# Fitting a minibinder to the helical face of a Brucella protein

The surface covered by this binder was mostly helical, with a hydrophobic patch of tyrosine and isoleucine beside a charged region rich in arginine and aspartate. It belongs to the UPF0262 protein BSUIS_A0274 from Brucella suis.

Target sequence: MTADVPNARLVDVELDESIGRSTPDVEHERAVAIFDLIEENSFHPVGDQKGGPYRLKLSLMESRLIFSITRENGDAVATHILSLTPLRRVVRDYFMIYESYYQAIRSATPSKIEAIDMGRRGLHNEGSQTLQARLKGKIEVDFDTARRLFTLVCVLHWRG

Starting minibinder, 63 residues: MSETEEALERIFFALLRAHQRAFYSGDEEAEAEILRAMLRVVRALQIVRRINAEERRRRGGRR

This is the structural model for those sequences.
């Protein structure tokens, strides 16, 4: 019954220093993923009755992603810890797909490109579904928001 | 290693990035069209590589 609060959306995402910096190409992809997420989303911390819009700060500690949520004015709303262990395989496999594209291009095999693309899309959907399920009871997000969050999670682990 | 091959590889990975963004946005029509463009680039790579291999054989076989 908390789904109908006003402005249940995310308007800003900040990456804490704990995530660390990477190459310019990776930093660009992180910025793109954040932009796509905040452009359109459904984001509601469970239990909040006042509503958004919200700001999110992401911190990383070992295999855990910390969601620090505030209102636009800075008032604290919630802090949630998400274990990345259930996502570890899917995130790893997602990056191994880029190596598969590189190999397929060297062999110039169009049928392999289609198969690799199907696998990439399937893994992304699997990861998005897993992330949405792990957020259940903490932060309500629709599937499109979960997809954009999953992409951001993947890019945070990309070393270039 | 030809400049044409290098250019086509760069184009392929640029299209792959665009494909990922279309998928992320849920734009199924754009996804399909960008995938088709990626496949055309792979086909062009096949042709260029075959031609380059044939040229190497002719030059090496002139002996």
């Amino acid at each position: 019954m908390t789904a109908d609060v006003p402005n249940a959306r995310l308007v800003d995402v900040e990456l804490d220093e704990s995530i660390g910096r990477s190459t310019p190409d990776v930093e660009h992809e992180r910025a793109v993923a954040i932009f796509d997420l905040i452009e359109e989303n459904s984001f509601h911390p469970v239990g909040d009755q006042k509503g958004g819009p919200y700001r999110l700060k992401l911190s990383l500690m070992e295999s855990r992603l910390i969601f620090s949520i505030t209102r636009e004015n800075g008032d604290a709303v919630a802090t949630h810890i998400l274990s990345l262990t259930p996502l570890r395989r899917v995130v790893r496999d997602y990056f191994m797909i880029y190596e598969s594209y590189y190999q397929a291009i060297r062999s110039a095999t169009p049928s392999k490109i289609e198969a690799i693309d199907m696998g990439r899309r399937g893994l992304h959907n699997e990861g998005s579904q897993t992330l949405q399920a792990r957020l259940k009871g903490k932060i309500e997000v629709d599937f499109d928001t979960a997809r954009r969050l999953f992409t951001l999670v993947c890019v945070l682990h990309w070393r270039g | 290693m030809s400049e044409t091959e290098e250019a086509l590889e760069r184009i392929f990975f640029a299209l792959l990035r665009a494909h990922q963004r279309a998928f992320y946005s849920g734009d199924e029509e754009a996804e399909a069209e960008i995938l088709r463009a990626m496949l055309r680039v792979v086909r062009a790579l096949q042709i260029v590589r075959r031609i380059n291999a044939e040229e190497r054989r002719r030059r090496g076989g002139r002996r």

The binder's first helix ran from target Y101, Y102 and I105 toward target D36 and R147. Its second helix covered the target's S107–A108 loop and the helix that follows.

None of these binders was made or assayed, so all structures and outcomes are computed predictions. Each trial mutated the best design so far, called the reference.

## 1. E31→Q

Binder E31, on helix 2, formed a salt bridge with target R121. E31→Q was predicted to be tolerated, scoring about level with the reference, which stayed in place. Glutamine only grazed R121, suggesting that the bridge contributed little.

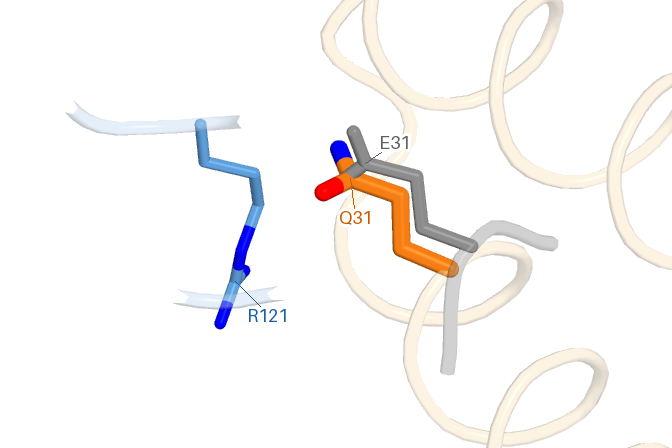
E31→Q beside target R121, with the old side chain gray, the new one orange and target residues blue. These views use one predicted model apiece and draw its polar contacts as dashes; the text follows the consensus of the predictions, so the two can differ.

## 2. Y24→W, S25→Q, L45→W

Binder Y24 rested on target T151, S25 brushed R148, and L45 lay against I105. With all three enlarged, the design scored below the reference. It could not be placed reliably on the target; crowding was plausible, but no single mutation could be blamed.

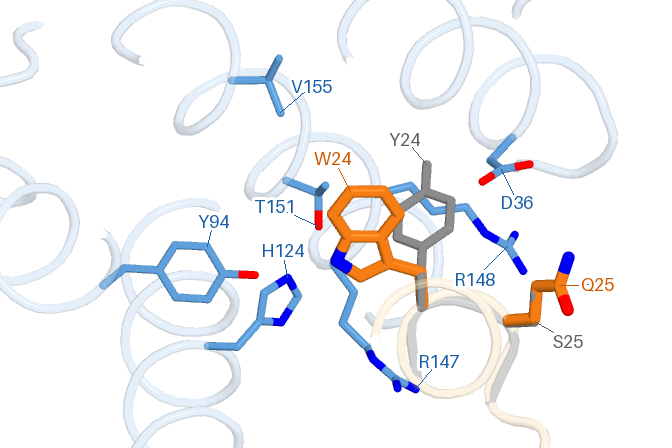
Y24→W and S25→Q laid onto the earlier pose, near target D36, R148 and T151.

## 3. F13→I, F23→K, L35→P

Binder F13 touched target Y101 and Y102, while L35 met D117. Binder F23 lay against R121 and H124, with a backbone hydrogen bond to R147. The combination was predicted to be damaging. No dependable pose emerged, perhaps because proline disrupts helices, lysine faced arginines, or two aromatic rings were gone.

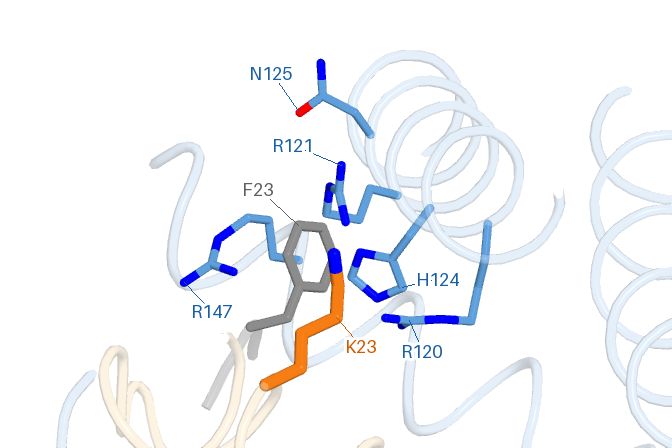
F23→K among target R121, H124 and R147.

## 4. S25→R

Binder S25, on helix 1, scarcely reached target R148. S25→R was expected to enhance affinity and became part of the reference. Arginine formed a salt bridge with target D36 and a backbone hydrogen bond to R148, while binder F23 gained packing against R147. The long, positive side chain probably helped by reaching a carboxylate beyond serine's range.

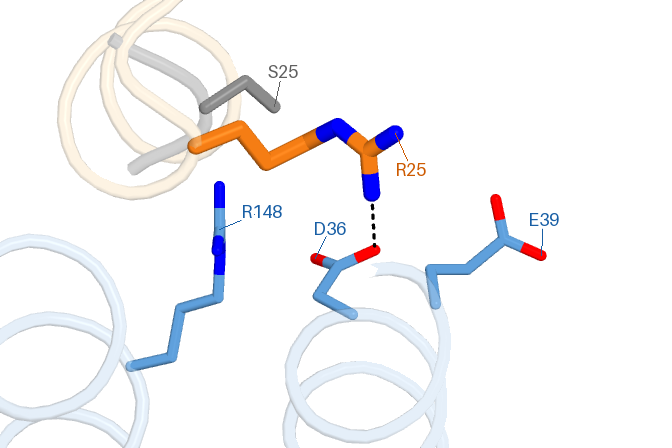
S25→R with target D36, E39 and R148.

## 5. L39→Y

On helix 2, binder L39 nestled against target P110, I113 and E114. Tyrosine here scored below the reference. The binding pose became uncertain, possibly because a rigid ring was too large for the space leucine filled.

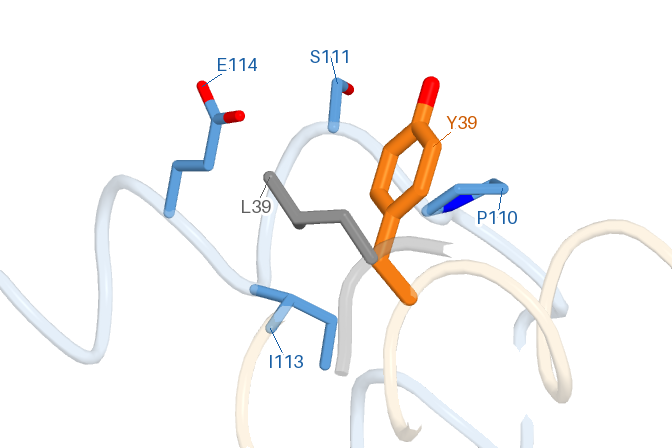
L39→Y near target P110, I113 and E114.

## 6. R21→F, R25→K, Q46→M

Binder R21 and R25 both formed salt bridges with target D36, and Q46 hydrogen-bonded to the backbone of target A108. Replacing them was expected to reduce affinity. With no reliable pose, the cause stayed open, though phenylalanine cannot form a salt bridge and methionine lacks glutamine's hydrogen-bond donor.

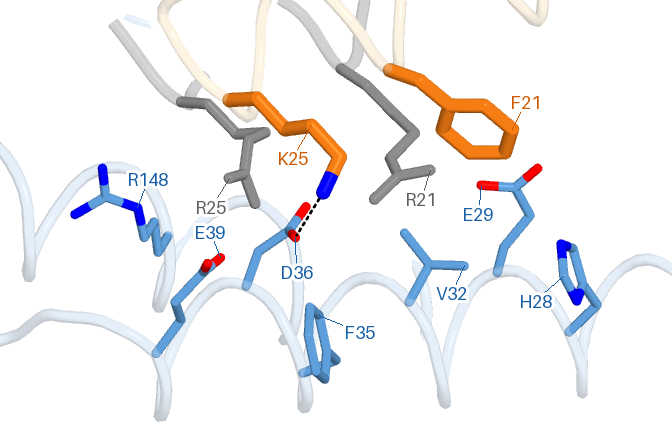
R21→F and R25→K near target V32, D36 and E39.

## 7. F12→W

Binder F12 sat against target Y101, I105 and I113. Although it kept the position aromatic, F12→W was predicted to be damaging. The complex had no trustworthy arrangement, and the larger double ring may have overfilled this hydrophobic site.

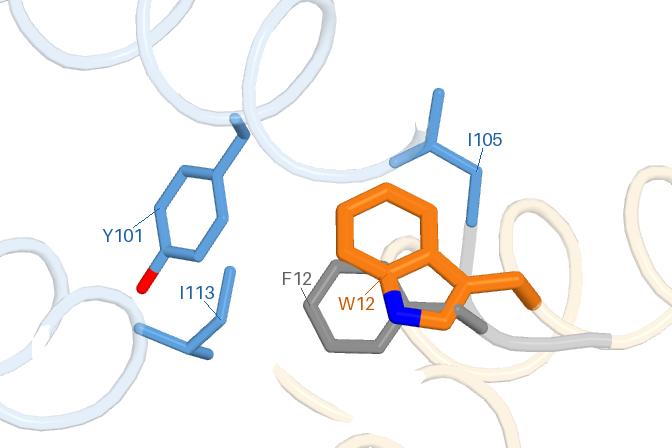
F12→W with target Y101, I105 and I113.

## 8. F13→I, H19→D, V42→M

Binder F13 contacted target Y101 and Y102, H19 hydrogen-bonded to D117 and R120, and V42 touched A108, T109, P110 and I113. The triple mutant scored below the reference. Its placement was unresolved. Aspartate might have been repelled by target D117, but either of the other mutations could have mattered.

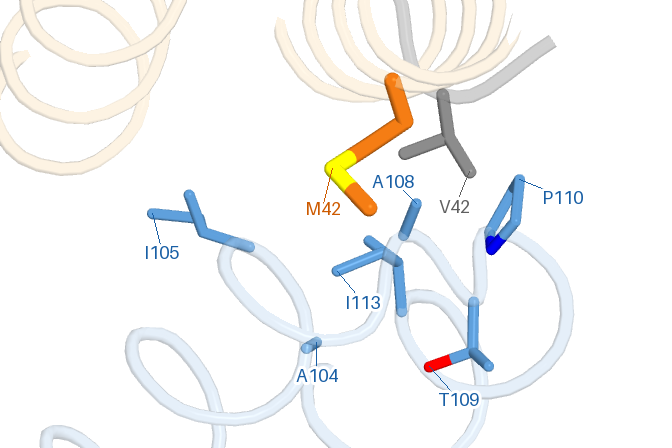
V42→M near target I105, A108, P110 and I113.

## 9. R49→S

Binder R49 lay against target R106 and hydrogen-bonded to the backbone of I105 and R106. Shortening it to serine was predicted to be advantageous, and the mutation was carried forward. S49 hydrogen-bonded to R106. Elsewhere, binder L16 and Q20 gained contacts with target R120, while F12 and V42 lost theirs with I113. Removing a positive charge beside R106 may have eased repulsion and let the binder resettle.

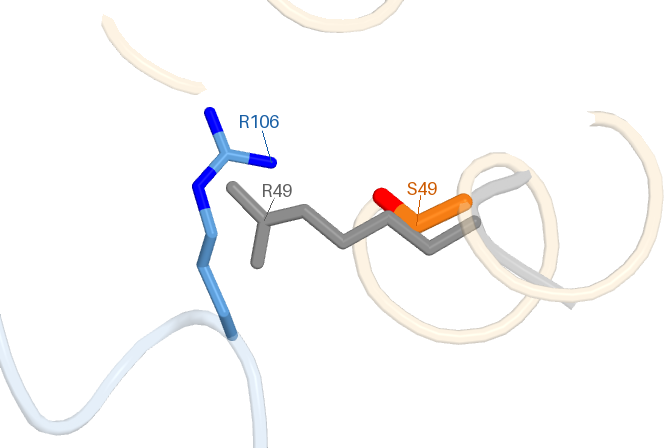
R49→S beside target R106, with the old binder laid onto the new pose.

## 10. E9→D, F23→L, L35→F

Binder E9 touched target I105 and paired with R106, F23 spanned R121, H124 and R147, and L35 now only grazed D117. This set scored far below the reference. D9 kept the salt bridge but lost I105, L23 reached only R121, and F35 met E114 and D117. Lost packing at positions 9 and 23 was a plausible cause, though neither mutation was tried alone.

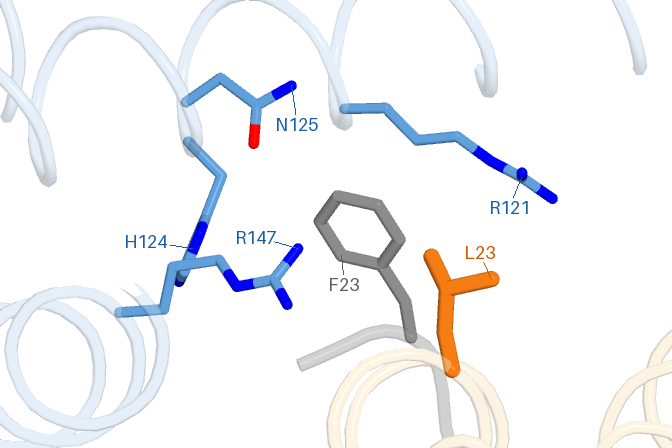
F23→L with target R121, H124 and R147.

## 11. Q46→E

Binder Q46 hydrogen-bonded to the backbone of target I105 and A108 and touched R106 and S107. Q46→E was expected to reduce affinity sharply. Glutamate merely rested on A108, with both bonds gone. It resembles glutamine in shape but cannot donate hydrogen bonds to backbone carbonyls, which likely accounted for the drop.

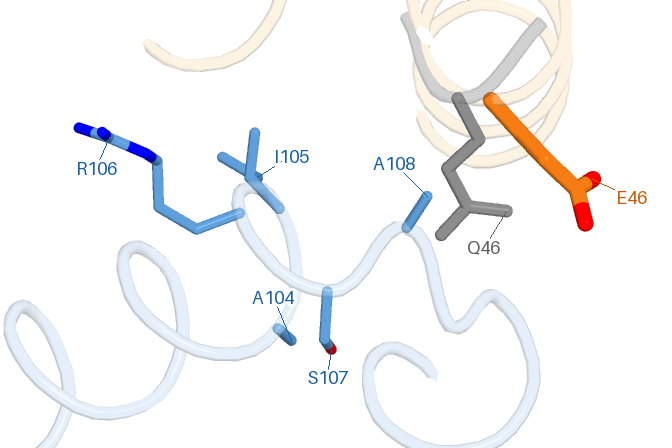
Q46→E along target I105, R106, S107 and A108.

## 12. F12→L, L16→I, L45→N

These binder residues covered the hydrophobic patch: F12 on target Y101 and I105, L16 on Y98, Y101 and R120, and L45 on I105. Changing them together was predicted to be severely damaging. No convincing pose remained, so the contacts offered no explanation, but smaller, reshaped or polar side chains may have covered the patch poorly.

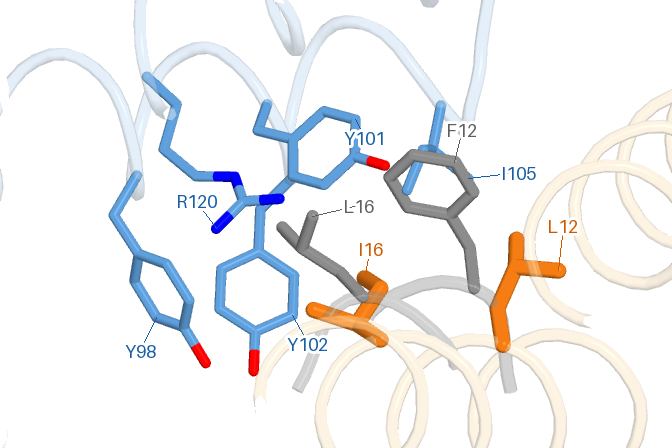
F12→L and L16→I near target Y98, Y101 and I105.

## 13. Y24→W

By now binder Y24 hydrogen-bonded to target D36 and also touched R148 and T151. Tryptophan alone scored far below the reference. It contacted target H124, R147 and T151 but left D36, and neighboring binder R25 lost its packing there too. The bulkier ring probably disturbed how this end of helix 1 sat.

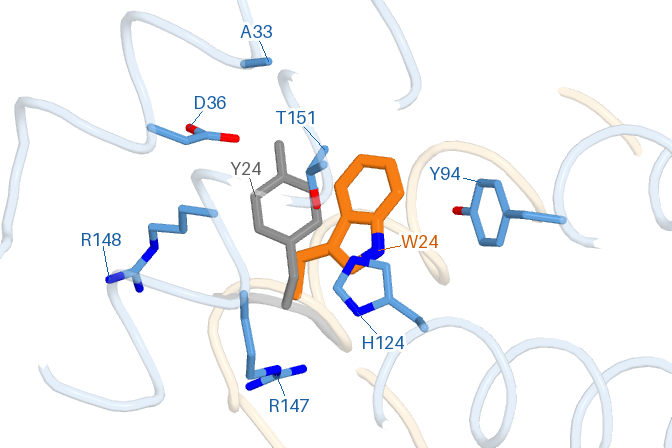
Y24→W among target D36, H124, R147 and T151.

## 14. Q20→S

Binder Q20 made hydrogen bonds to target Y94 and R120. Serine was predicted to be tolerated, with no clear gain, and the reference kept glutamine. S20 retained only the R120 bond, while binder F12 and V42 regained target I113. The bond to Y94 appeared dispensable.

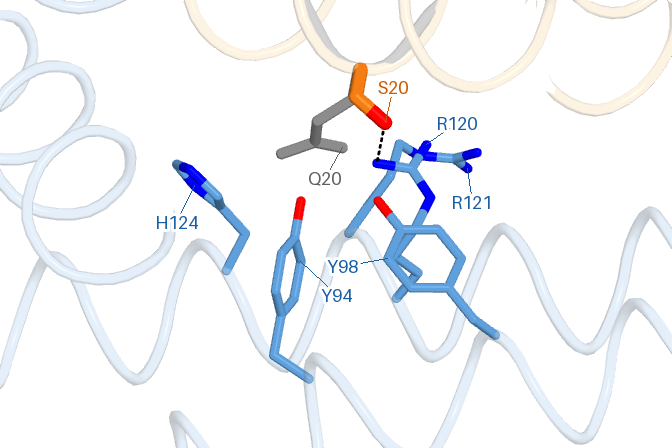
Q20→S near target Y94, Y98 and R120.

## 15. F13→L

The ring of binder F13 lay across target Y101, Y102 and I105. F13→L was expected to reduce affinity greatly. Leucine made no lasting contact with the target, suggesting that hydrophobicity was insufficient here without phenylalanine's reach and flat face.

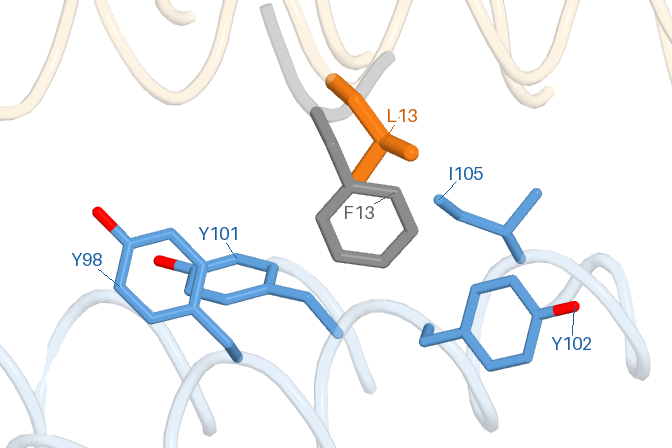
F13→L with target Y98, Y101, Y102 and I105.

## 16. R17→N, H19→N, Y24→H

Binder R17 formed a salt bridge with target E29, H19 bonded to D117 and R120, and Y24 bonded to D36. Together, the replacements scored below the reference. N17 hardly reached E29, N19 held only R120, and H24 traded D36 for hydrogen bonds with R147, R148 and T151. Weaker engagement of the target's acidic residues may have been responsible.

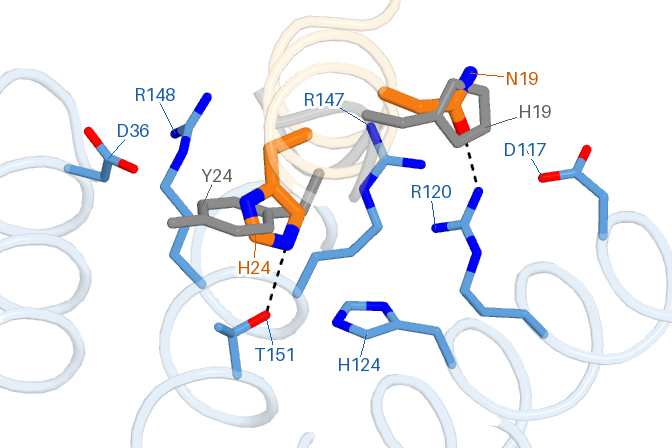
H19→N and Y24→H near target D36, D117, R120 and T151.

## 17. E9→I, Q20→V, Y24→V

Binder E9 contacted target I105 and R106, Q20 bonded to Y94 and R120, and Y24 touched D36, R148 and T151. The three branched hydrophobic residues scored above the reference, and all were kept. I9 met target Y102, V20 leaned on R120, and V24 lay against R148 with a backbone hydrogen bond. Compact packing against a ring and the arginines' carbon chains may have outweighed the lost polar bonds, though individual contributions were unknown.

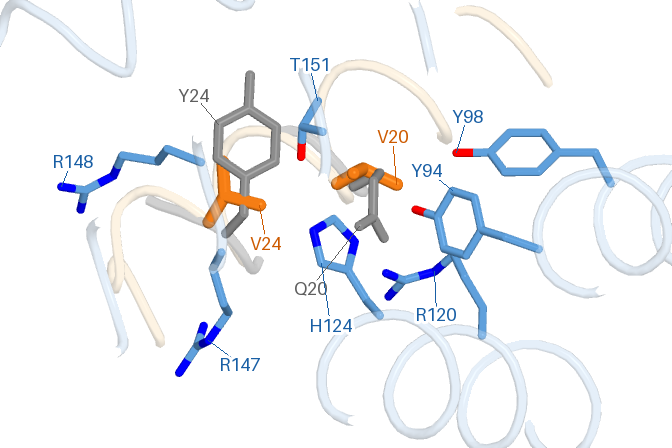
Q20→V and Y24→V near target Y94, R120 and R148.

## 18. E6→R, L35→F, V42→A

Binder E6 had no stable target contact, L35 skimmed target D117, and V42 touched I105 and I113. The set was predicted to be advantageous and became the reference. R6 also lacked a steady partner, F35 spread across target I113, E114 and D117, and A42 kept I105. The ring's broader coverage may have helped, but L35→F also appeared in the poorly scoring trial 10 and could not take sole credit.

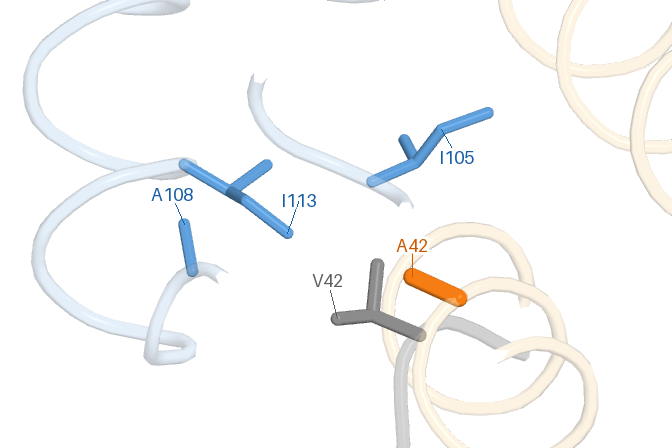
V42→A with target I105, A108 and I113.

## The final design and what this target wants

The best design came from trial 18 and scored far above the start. It carried E6→R, E9→I, Q20→V, Y24→V, S25→R, L35→F, V42→A and R49→S, and its interface was predicted with confidence.

Final sequence: MSETERALIRIFFALLRAHVRAFVRGDEEAEAEIFRAMLRVARALQIVSRINAEERRRRGGRR

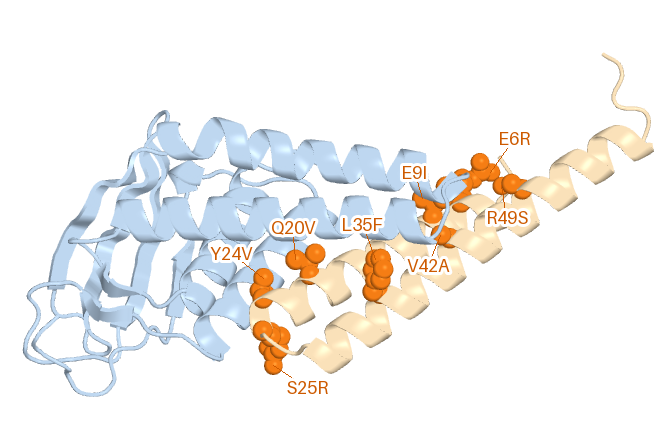
The final complex, with the target pale blue, the binder pale orange and side chains that differ from the start as orange spheres.

The predictions favored closely fitted hydrophobic cover for target Y98, Y101, Y102 and I105, supplied by binder F12, F13, L16 and L45, with L39 against P110 and I113. The clearest case for an aromatic ring was position 13. Combined mutations also supported F23 and, tentatively, compact hydrophobic residues at 9, 20, 24 and 42 and phenylalanine at 35.

Among polar contacts, they favored arginine at binder position 25 facing target D36, a hydrogen-bond donor at 46 for the backbone around A108, and small, neutral serine at 49 beside R106. Binder R17, H19 and R21 engaged target acids and seemed worth keeping, although none was changed alone.

The changes to avoid were larger rings at binder positions 12 and 24, tyrosine at 39, leucine at 13 and glutamate at 46, each predicted to be damaging by itself.